# Designing an antibody Fv against an Acidobacteriota Smr domain-containing protein

This site mixes greasy and charged chemistry: a short loop and its flanking strands present valine, leucine and methionine among a run of arginines. A binder has to cover the nonpolar side chains while finding partners for any charge it buries. The target is an Smr domain-containing protein from an Acidobacteriota bacterium. Every structure and binding effect here is a model prediction, not an experimental finding.

Target: MKAAPAVGDRVRVQDLSTPGTVSSLLDDDHLQVEVGRLRMRVRKDEVRVLGSASVPPAFSKSRVSGKVEVSGDTVDAPAEINVIGSTAEEACEQVDKFLDQAYLAGRARLRIIHGHGKGILRTSLHEMFTSHPHVEKFYSAPPNEGGAGATIVELKV

Starting Fv: VH: EVQLVESGGGLVQPDGSLRLSCAVSGYSISGDYLHNWIRQTPGKGLEWVASVLSKRLIAYNPSVKGRITISRDGSKNTFYLQMNSLRAEDTAVYYCAKDDRVSPYAGLDVWGQGTLVTVSS VL: DIQLTQSPSSLSASVGDRVTITCRASKSLSYNGKNALNWYQQKPGRAPKLLIYAASKLQSGVPSRFSGSGSGTDFTLTISSLQPEDFATYYCQQVKTELLTFGQGTKVEIK

This is the structural model for those sequences.
Amino acid sequence: MKAAPAVGDRVRVQDLSTPGTVSSLLDDDHLQVEVGRLRMRVRKDEVRVLGSASVPPAFSKSRVSGKVEVSGDTVDAPAEINVIGSTAEEACEQVDKFLDQAYLAGRARLRIIHGHGKGILRTSLHEMFTSHPHVEKFYSAPPNEGGAGATIVELKV
Amino acid sequence: EVQLVESGGGLVQPDGSLRLSCAVSGYSISGDYLHNWIRQTPGKGLEWVASVLSKRLIAYNPSVKGRITISRDGSKNTFYLQMNSLRAEDTAVYYCAKDDRVSPYAGLDVWGQGTLVTVSS
Amino acid sequence: DIQLTQSPSSLSASVGDRVTITCRASKSLSYNGKNALNWYQQKPGRAPKLLIYAASKLQSGVPSRFSGSGSGTDFTLTISSLQPEDFATYYCQQVKTELLTFGQGTKVEIK
Repeated sequence: MKAAPAVGDRVRVQDLSTPGTVSSLLDDDHLQVEVGRLRMRVRKDEVRVLGSASVPPAFSKSRVSGKVEVSGDTVDAPAEINVIGSTAEEACEQVDKFLDQAYLAGRARLRIIHGHGKGILRTSLHEMFTSHPHVEKFYSAPPNEGGAGATIVELKV
Repeated sequence: EVQLVESGGGLVQPDGSLRLSCAVSGYSISGDYLHNWIRQTPGKGLEWVASVLSKRLIAYNPSVKGRITISRDGSKNTFYLQMNSLRAEDTAVYYCAKDDRVSPYAGLDVWGQGTLVTVSS
Repeated sequence: DIQLTQSPSSLSASVGDRVTITCRASKSLSYNGKNALNWYQQKPGRAPKLLIYAASKLQSGVPSRFSGSGSGTDFTLTISSLQPEDFATYYCQQVKTELLTFGQGTKVEIK
């Protein structure tokens, strides 16, 4: 028996890339979900409760397998992203979206893999993290997590 | 460069209709951004009109609910404000704007330059 | 519905002065441990420009002479050394609720 959604739970709504929070139980089959400051009425069978580190079922993958949404930057965003090979502008765009998705998914700690190179990606990303609304702090990864080729970002709760 | 450009303003008679457009460049409106219409009168300051994230995620100011519809068209990278049954109090400069991110803490970080709607007989 | 009241409605100040504008909310703007209050600058004939978000966070590209403070229902925008380009109207805005509301504005005039 799967756990029923409860008020306060973070949820993924079917066909919506941004997760929400259950704000109210409306009836046996319906919930109110907040996404940012907006509210929507959804059926319970349209949502999946977020919260564990376990890989979610292929909910988005079955919808998007073989489609344009097969990357790891979609629903239930992973705890890491790799931007090696991107330009600084591309990397900042991708990581910025990743941070927002991870924040809304309730992740607290992320790993950003940017490589060593000339440090252009690292420098550009760190500048962005300094002013990013969801970032609490960031630092170079421990040696066993990529060292200077990766950055750990801790998100605000 | 991210830009939002309004169009479709003008003079309209009471009880008339008008459709405003906000053309977006520099990002896809199908992404995780909340899009808004804000209006301003010379004496009343800034008033939020409507917001859209998706077809299922729309909110309206109660003062305009039932007369105004916000929508978006991802294929044209444009979102719209359909205004019906216009009244004199709808006279304002209408701005389109986006939230920085879909977040309860986001500010409206990019605005258009506005389009004037005048409702007079 | 959350009403925002700014004080003063207008002020005149000299270049170099410290300027303080307040915003009071009819209900607490605390949300998940943060304050859902933004500040905007608007010059005549232009759209508003975001200065401060989350009560105290400086938007990218905004000069460091601007700062925001406060929590709960009482918030302050401070310009530490007024410059000629700071002649404008300043608005606070709450983003805690679906129904966004703005303060009535504070006009800052340079003497």

Numbering is sequential along each chain, and binder residues are always labelled heavy or light.

At the start, target Arg37 hydrogen-bonds to heavy Asn36 and Ser51, forms a salt bridge with heavy Asp99, and packs against heavy Leu34 and light Leu100. Heavy Leu57 covers the nonpolar patch beside it. This design is the current lead until a trial outperforms it.

## Trial 1: heavy D32E + light K34Q + light V95S

This combination outperforms the start in silico and becomes the current lead. Heavy Asp32, in CDR-H1, hydrogen-bonds to target Ser17 and Thr18. Glutamate, one carbon longer, keeps those bonds, reaches both residues' backbone, and packs against Leu16 and Ser17.

Light position 34 has no steady contact either way, and light 95 only grazes target Arg37. The pose shifts, bringing heavy Pro104 onto target Gly36 and parting heavy Arg101 from target Asp100. The glutamate's reach is a plausible explanation, though it is not tested alone.

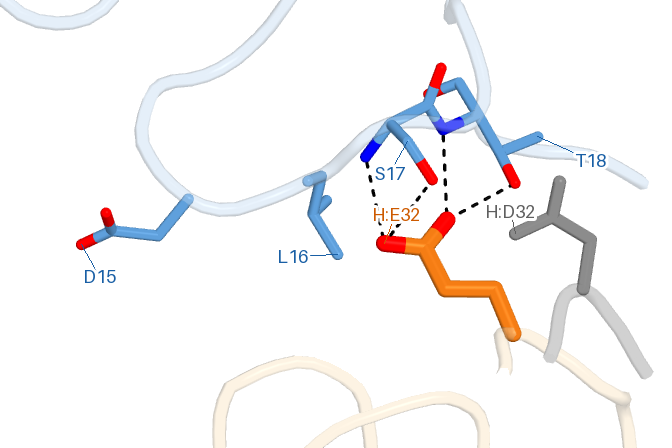
Heavy D32E beside target Leu16, Ser17 and Thr18, with the old side chain gray, the new one orange and the target blue. Throughout, dashed lines are the polar contacts of just the one model drawn; only those that persist from model to model count as bonds in the text.

## Trial 2: heavy S51V + heavy S103H + light T97I + light E98L

The set is computed to be strongly unfavorable, with no reliable placement on the target. Valine lacks the hydroxyl that heavy Ser51 offers target Arg37, and leucine cannot replace light Glu98's hydrogen bond to the target Arg39 backbone. Heavy Ser103 and light Thr97 have only marginal contacts to lose. Stripping polar partners may be the problem.

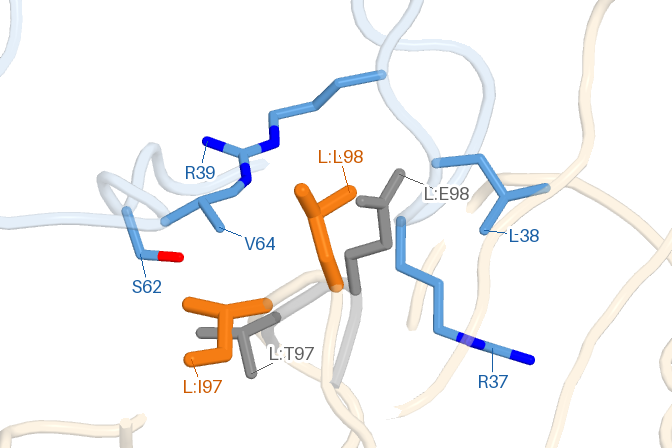
Light E98L and T97I near target Arg37, Leu38 and Arg39.

## Trial 3: heavy R56F + heavy L57G + heavy Y105R

These mutations are computed to be about neutral, so the current lead stays. In CDR-H2, heavy Phe56 trades arginine's salt bridge with target Glu46 for packing against Val13, Met40, Val42 and Glu46. Heavy Gly57 gives up nearly all of leucine's contact with target Val35, Leu38 and Met40.

In the shifted pose, heavy Arg105 forms salt bridges with target Asp96 and Asp100, where tyrosine had no steady contact. Gains and losses may be cancelling.

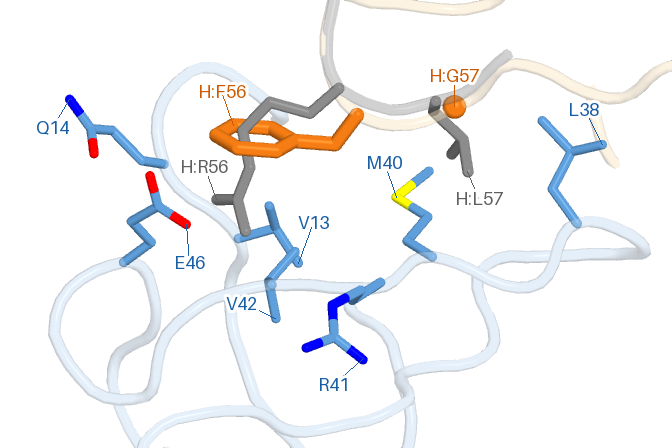
Heavy R56F and L57G with target Val13, Leu38, Met40, Val42 and Glu46.

## Trial 4: heavy P104D + light K96N + light L100M

The variant underperforms badly in silico and finds no dependable pose. In the current lead, heavy Pro104 rests on target Gly36, light Leu100 packs against Arg37, and light Lys96 just brushes it. Swapping a rigid proline for a charged aspartate could disturb CDR-H3, but the three effects cannot be separated.

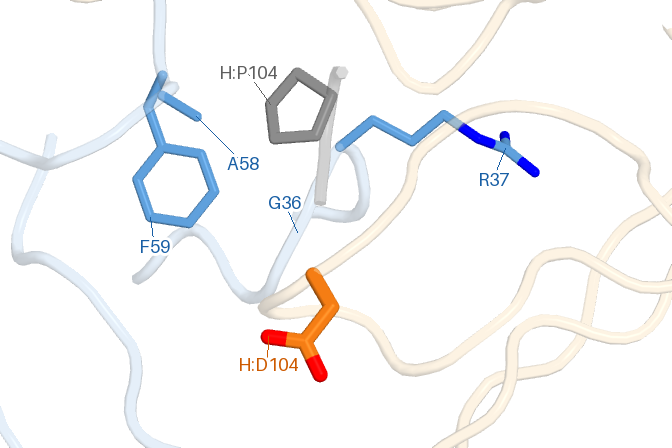
Heavy P104D near target Gly36 and Arg37.

## Trial 5: light Q34K

Restoring this CDR-L1 lysine is computed to be favorable, and it is carried forward. Glutamine has no steady contact, whereas lysine forms salt bridges with target Asp96 and Asp100 and packs against Pro133 and His134. The shifted pose also pairs heavy Asp100 with target Lys97.

A positive charge probably suits this acidic patch. The same lysine made no steady contact in the starting design, however, so its role appears to depend on the pose.

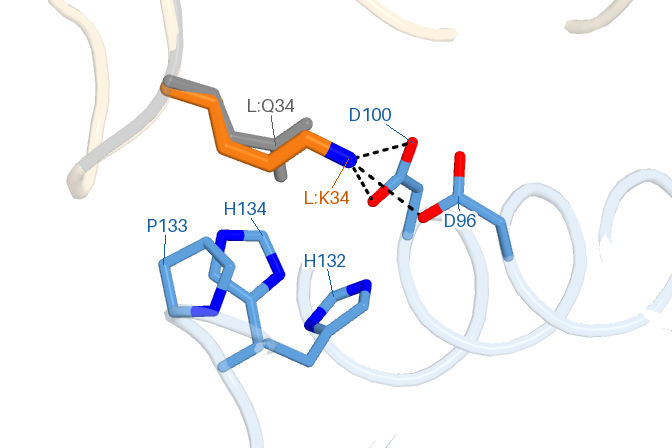
Light Q34K with target Asp96, Asp100, Pro133 and His134.

## Trial 6: heavy S51K

Heavy S51K underperforms by a wide margin in silico, leaving no trustworthy pose. The CDR-H2 serine only skims target Arg37 and Leu38 in the current lead, so little direct contact is lost. More likely, a long cation crowds the pocket and repels the arginine.

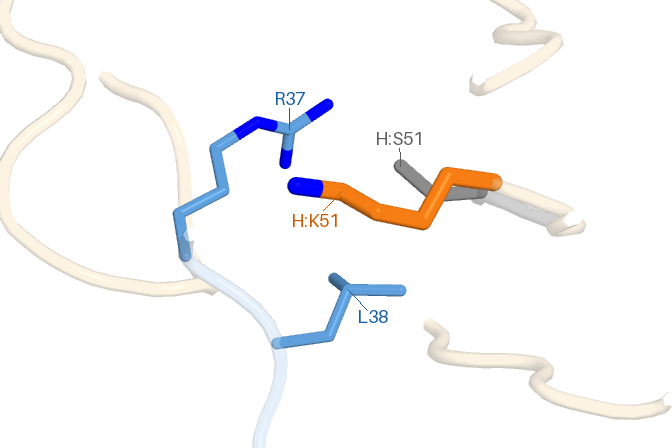
Heavy S51K beside target Arg37 and Leu38.

## Trial 7: heavy L34F + light Y53G + light S60Y + light E98S

Together these are computed to be very unfavorable, and the complex cannot be placed with confidence. Heavy Leu34 packs on target Arg37 and Leu38, where a ring may not fit. Glycine removes the light framework Tyr53 that lies against target Lys97, and serine shortens light Glu98, which covers target Leu38. Light Ser60's hydrogen bond to target Glu93 uses its backbone, so that mutation is harder to interpret.

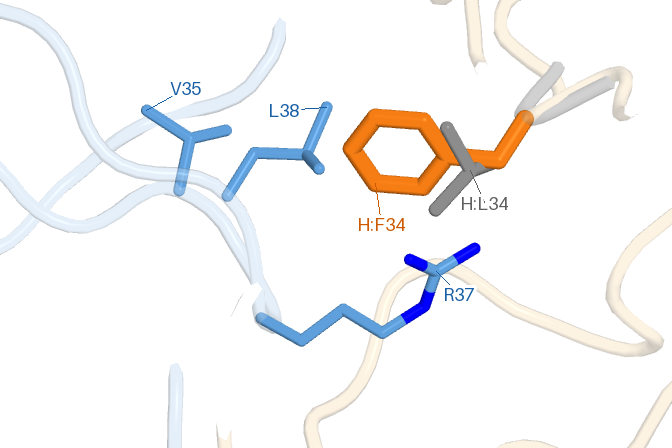
Heavy L34F next to target Val35, Arg37 and Leu38.

## Trial 8: heavy L57A

Heavy L57A underperforms in silico and is dropped. Leucine packs against target Val35, Leu38 and Met40, while alanine hardly reaches the last two. Some CDR-H3 contacts with target Lys97 also disappear. The nonpolar patch seems to need filling, which suggests that the accompanying mutations compensated for glycine in trial 3.

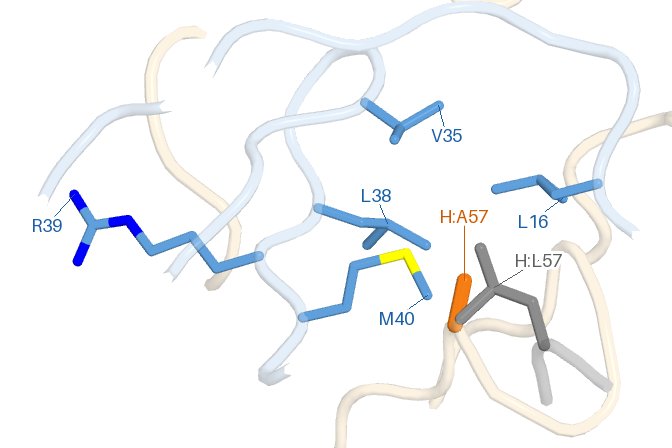
Heavy L57A facing target Leu16, Val35, Leu38, Arg39 and Met40.

## Trial 9: heavy I29V + heavy L34I + heavy Y105S + light T97G

This variant outperforms the current lead in silico and replaces it. Heavy Ile34 keeps leucine's packing on target Arg37 and Leu38. Heavy 29 stays out of contact, light 97 still only grazes target Arg37, and heavy Ser105 loses tyrosine's packing on target Asp100 and His134.

Those contacts do not explain the gain, but the shifted pose might. Heavy Arg56 now hydrogen-bonds to the target Arg41 backbone, heavy Leu57 reaches Arg39, and heavy Pro104 reaches Arg37, while the salt bridge to target Lys97 goes. No one mutation can take the credit.

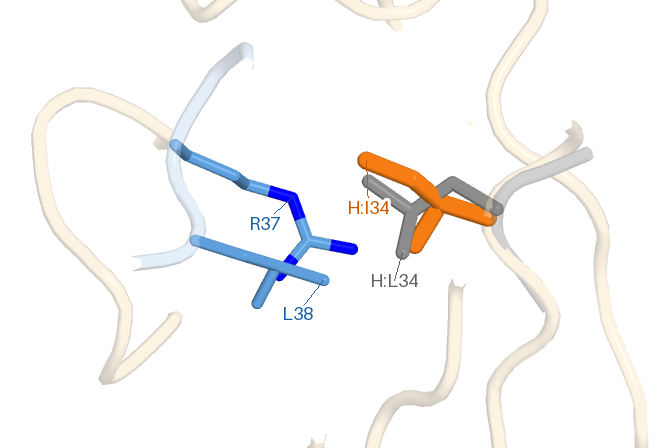
Heavy L34I against target Arg37 and Leu38.

## Trial 10: heavy N36F

Phenylalanine here is computed to be highly unfavorable, and no convincing pose emerges. Heavy Asn36 hydrogen-bonds to target Arg37. The ring cannot supply that bond and probably takes up space the arginine needs.

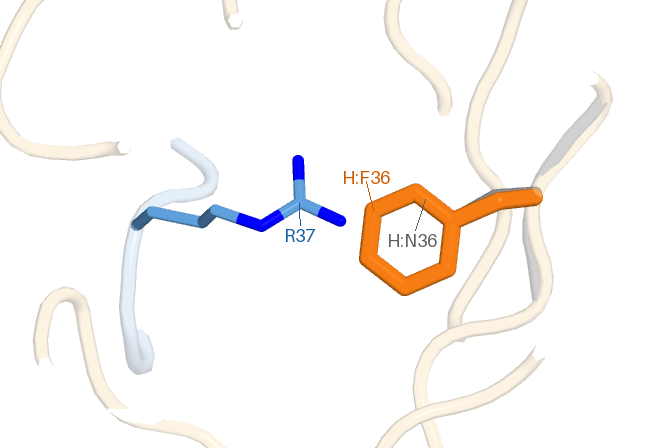
Heavy N36F next to target Arg37.

## Trial 11: heavy S103N

In silico, heavy S103N underperforms sharply. The CDR-H3 serine only brushes target Gly36, and asparagine has no steady contact. Yet the pose moves, and heavy Glu32 loses its packing on target Leu16 and its bonds to the Ser17 and Thr18 backbone. Local contacts cannot account for this; the serine may help shape its loop.

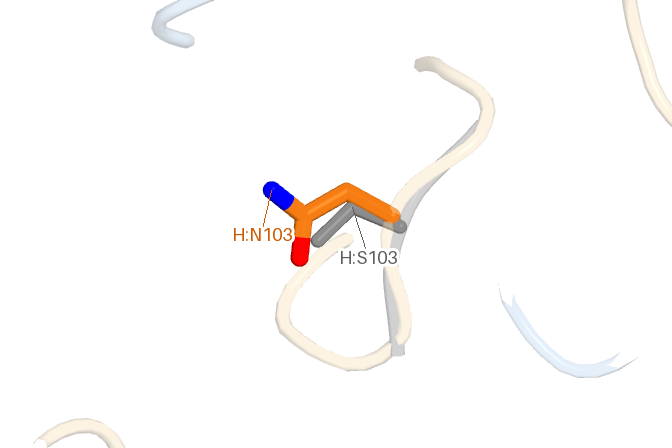
Heavy S103N, with no target residue close enough to draw.

## Trial 12: heavy I34L + heavy L57G + heavy P104E

The trio is computed to be strongly unfavorable, with no credible pose. Heavy Leu34 served earlier leads, so it is the least likely cause. Glycine removes the side chain spanning the target's nonpolar patch, and glutamate replaces the proline lying on target Gly36 and Arg37. Either could be responsible.

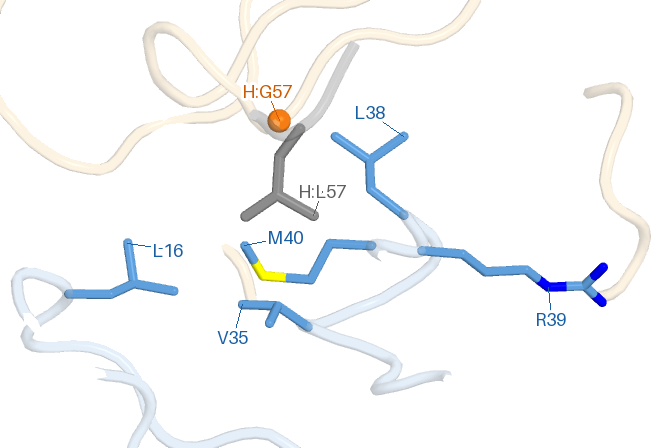
Heavy L57G opposite target Leu16, Val35, Leu38, Arg39 and Met40.

## Trial 13: light G33N + light G97L + light L100V

This set performs about level with the current lead in silico and is not kept. Light 33 stays clear of the target, light Leu97 grazes target Arg37 as glycine does, and light Val100 preserves leucine's packing on it. Heavy Pro104 slips off that arginine as the pose shifts. These light positions appear fairly tolerant.

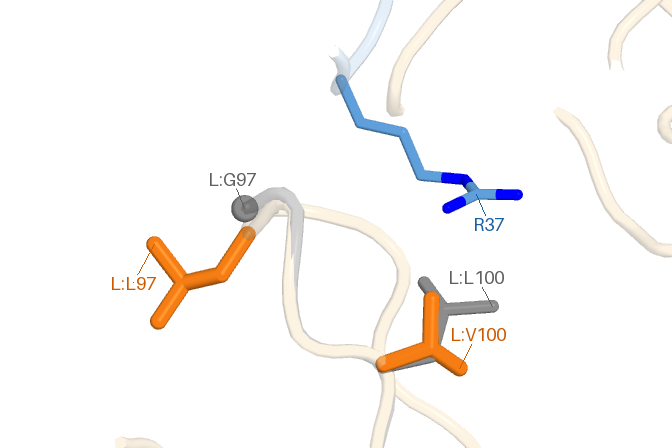
Light L100V and G97L around target Arg37.

## Trial 14: heavy S51Y + heavy L57F + light E98N

The combination underperforms severely in silico, without a reliable pose. Tyrosine brings a large ring to where heavy Ser51 hydrogen-bonds to target Arg37. Heavy Phe57 stays nonpolar but changes shape, and light Asn98 is shorter than the glutamate lying along target Leu38 and Arg39. Crowding at heavy 51 would fit the lysine result.

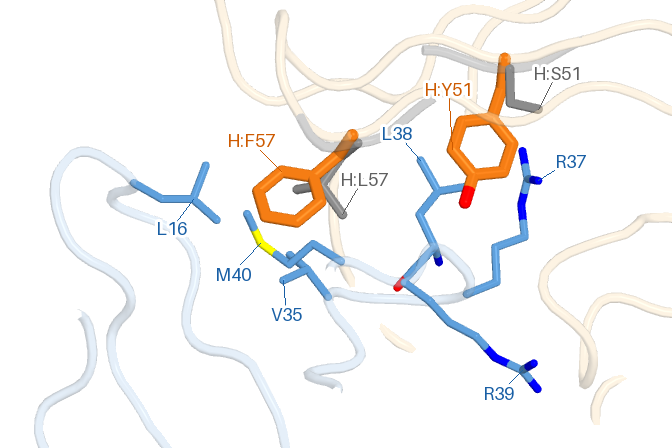
Heavy L57F and S51Y near target Val35, Arg37, Leu38 and Met40.

## Trial 15: heavy S51L + heavy L57P + light S95P + light E98N

These mutations are computed to be very unfavorable, and the binder's placement is uncertain. Heavy Leu51 cannot hydrogen-bond to target Arg37, and light Glu98 is again shortened. The prolines replace heavy Leu57, a major packing residue, and light Ser95, a marginal contact; both could also distort the backbone.

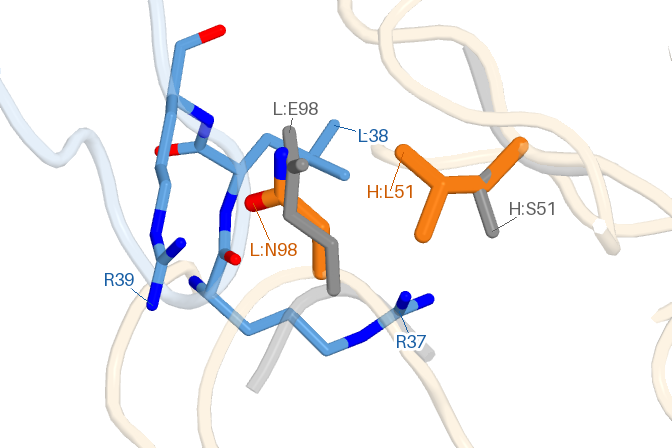
Light E98N and heavy S51L by target Arg37, Leu38 and Arg39.

## Trial 16: heavy A59N + heavy V102H + light S30K + light E98W

The variant underperforms heavily in silico. Heavy His102 loses valine's packing on target Thr18 and Val35. Light Trp98 keeps the backbone bond to target Arg37 and packing on Arg39, but loses Leu38 and the hydrogen bond to the Arg39 backbone. Heavy Asn59, replacing a barely engaged alanine, picks up both. Light 30 stays out of contact.

The pose shifts and heavy Glu32 loses contacts with target Leu16 and Ser17, so damage on that flank may outweigh the asparagine's gains.

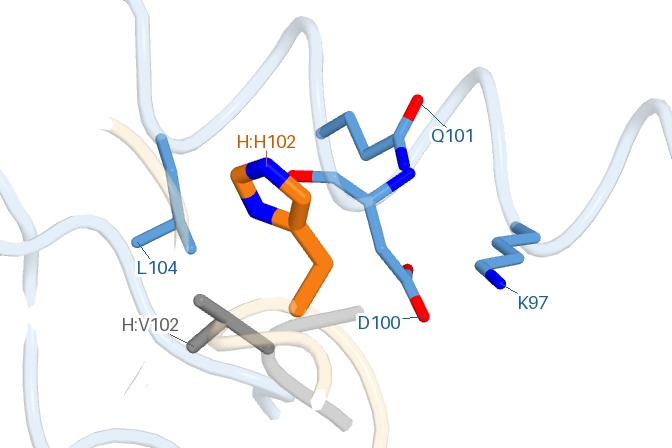
Heavy V102H with target Lys97, Asp100, Gln101 and Leu104.

## The final design

The best design comes from trial 9 and carries heavy I29V + D32E + L34I + Y105S and light V95S + T97G. It far outperforms the start in silico, though its predicted interface is only moderately confident.

Final Fv: VH: EVQLVESGGGLVQPDGSLRLSCAVSGYSVSGEYIHNWIRQTPGKGLEWVASVLSKRLIAYNPSVKGRITISRDGSKNTFYLQMNSLRAEDTAVYYCAKDDRVSPSAGLDVWGQGTLVTVSS VL: DIQLTQSPSSLSASVGDRVTITCRASKSLSYNGKNALNWYQQKPGRAPKLLIYAASKLQSGVPSRFSGSGSGTDFTLTISSLQPEDFATYYCQQSKGELLTFGQGTKVEIK

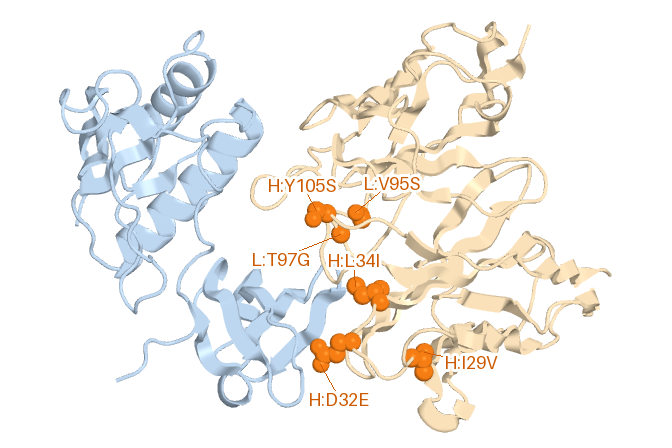
The final complex, target pale blue and binder pale orange, with side chains that differ from the start as orange spheres.

## What this target wants from a binder

The predictions favor a snug pocket for target Arg37: small polar partners at heavy Asn36 and Ser51, an acid at heavy Asp99, and aliphatic walls at heavy 34 and light 100. Beside it, they favor heavy Leu57 across target Val35, Leu38 and Met40, with heavy Leu53 and Val102 also covering Val35.

At the edges, the best modelled design uses heavy Glu32 on target Ser17 and Thr18, light Glu98 along Arg37 to Arg39, and heavy Arg56 against Glu46. Light Lys34 helps in one pose but is not among the final contacts.

Single mutations argue against a cation at heavy 51, a ring at heavy 36, trimming heavy Leu57, and enlarging heavy Ser103. Replacing heavy Pro104 or light Glu98 also looks risky in the predictions, though both are only tested alongside other mutations.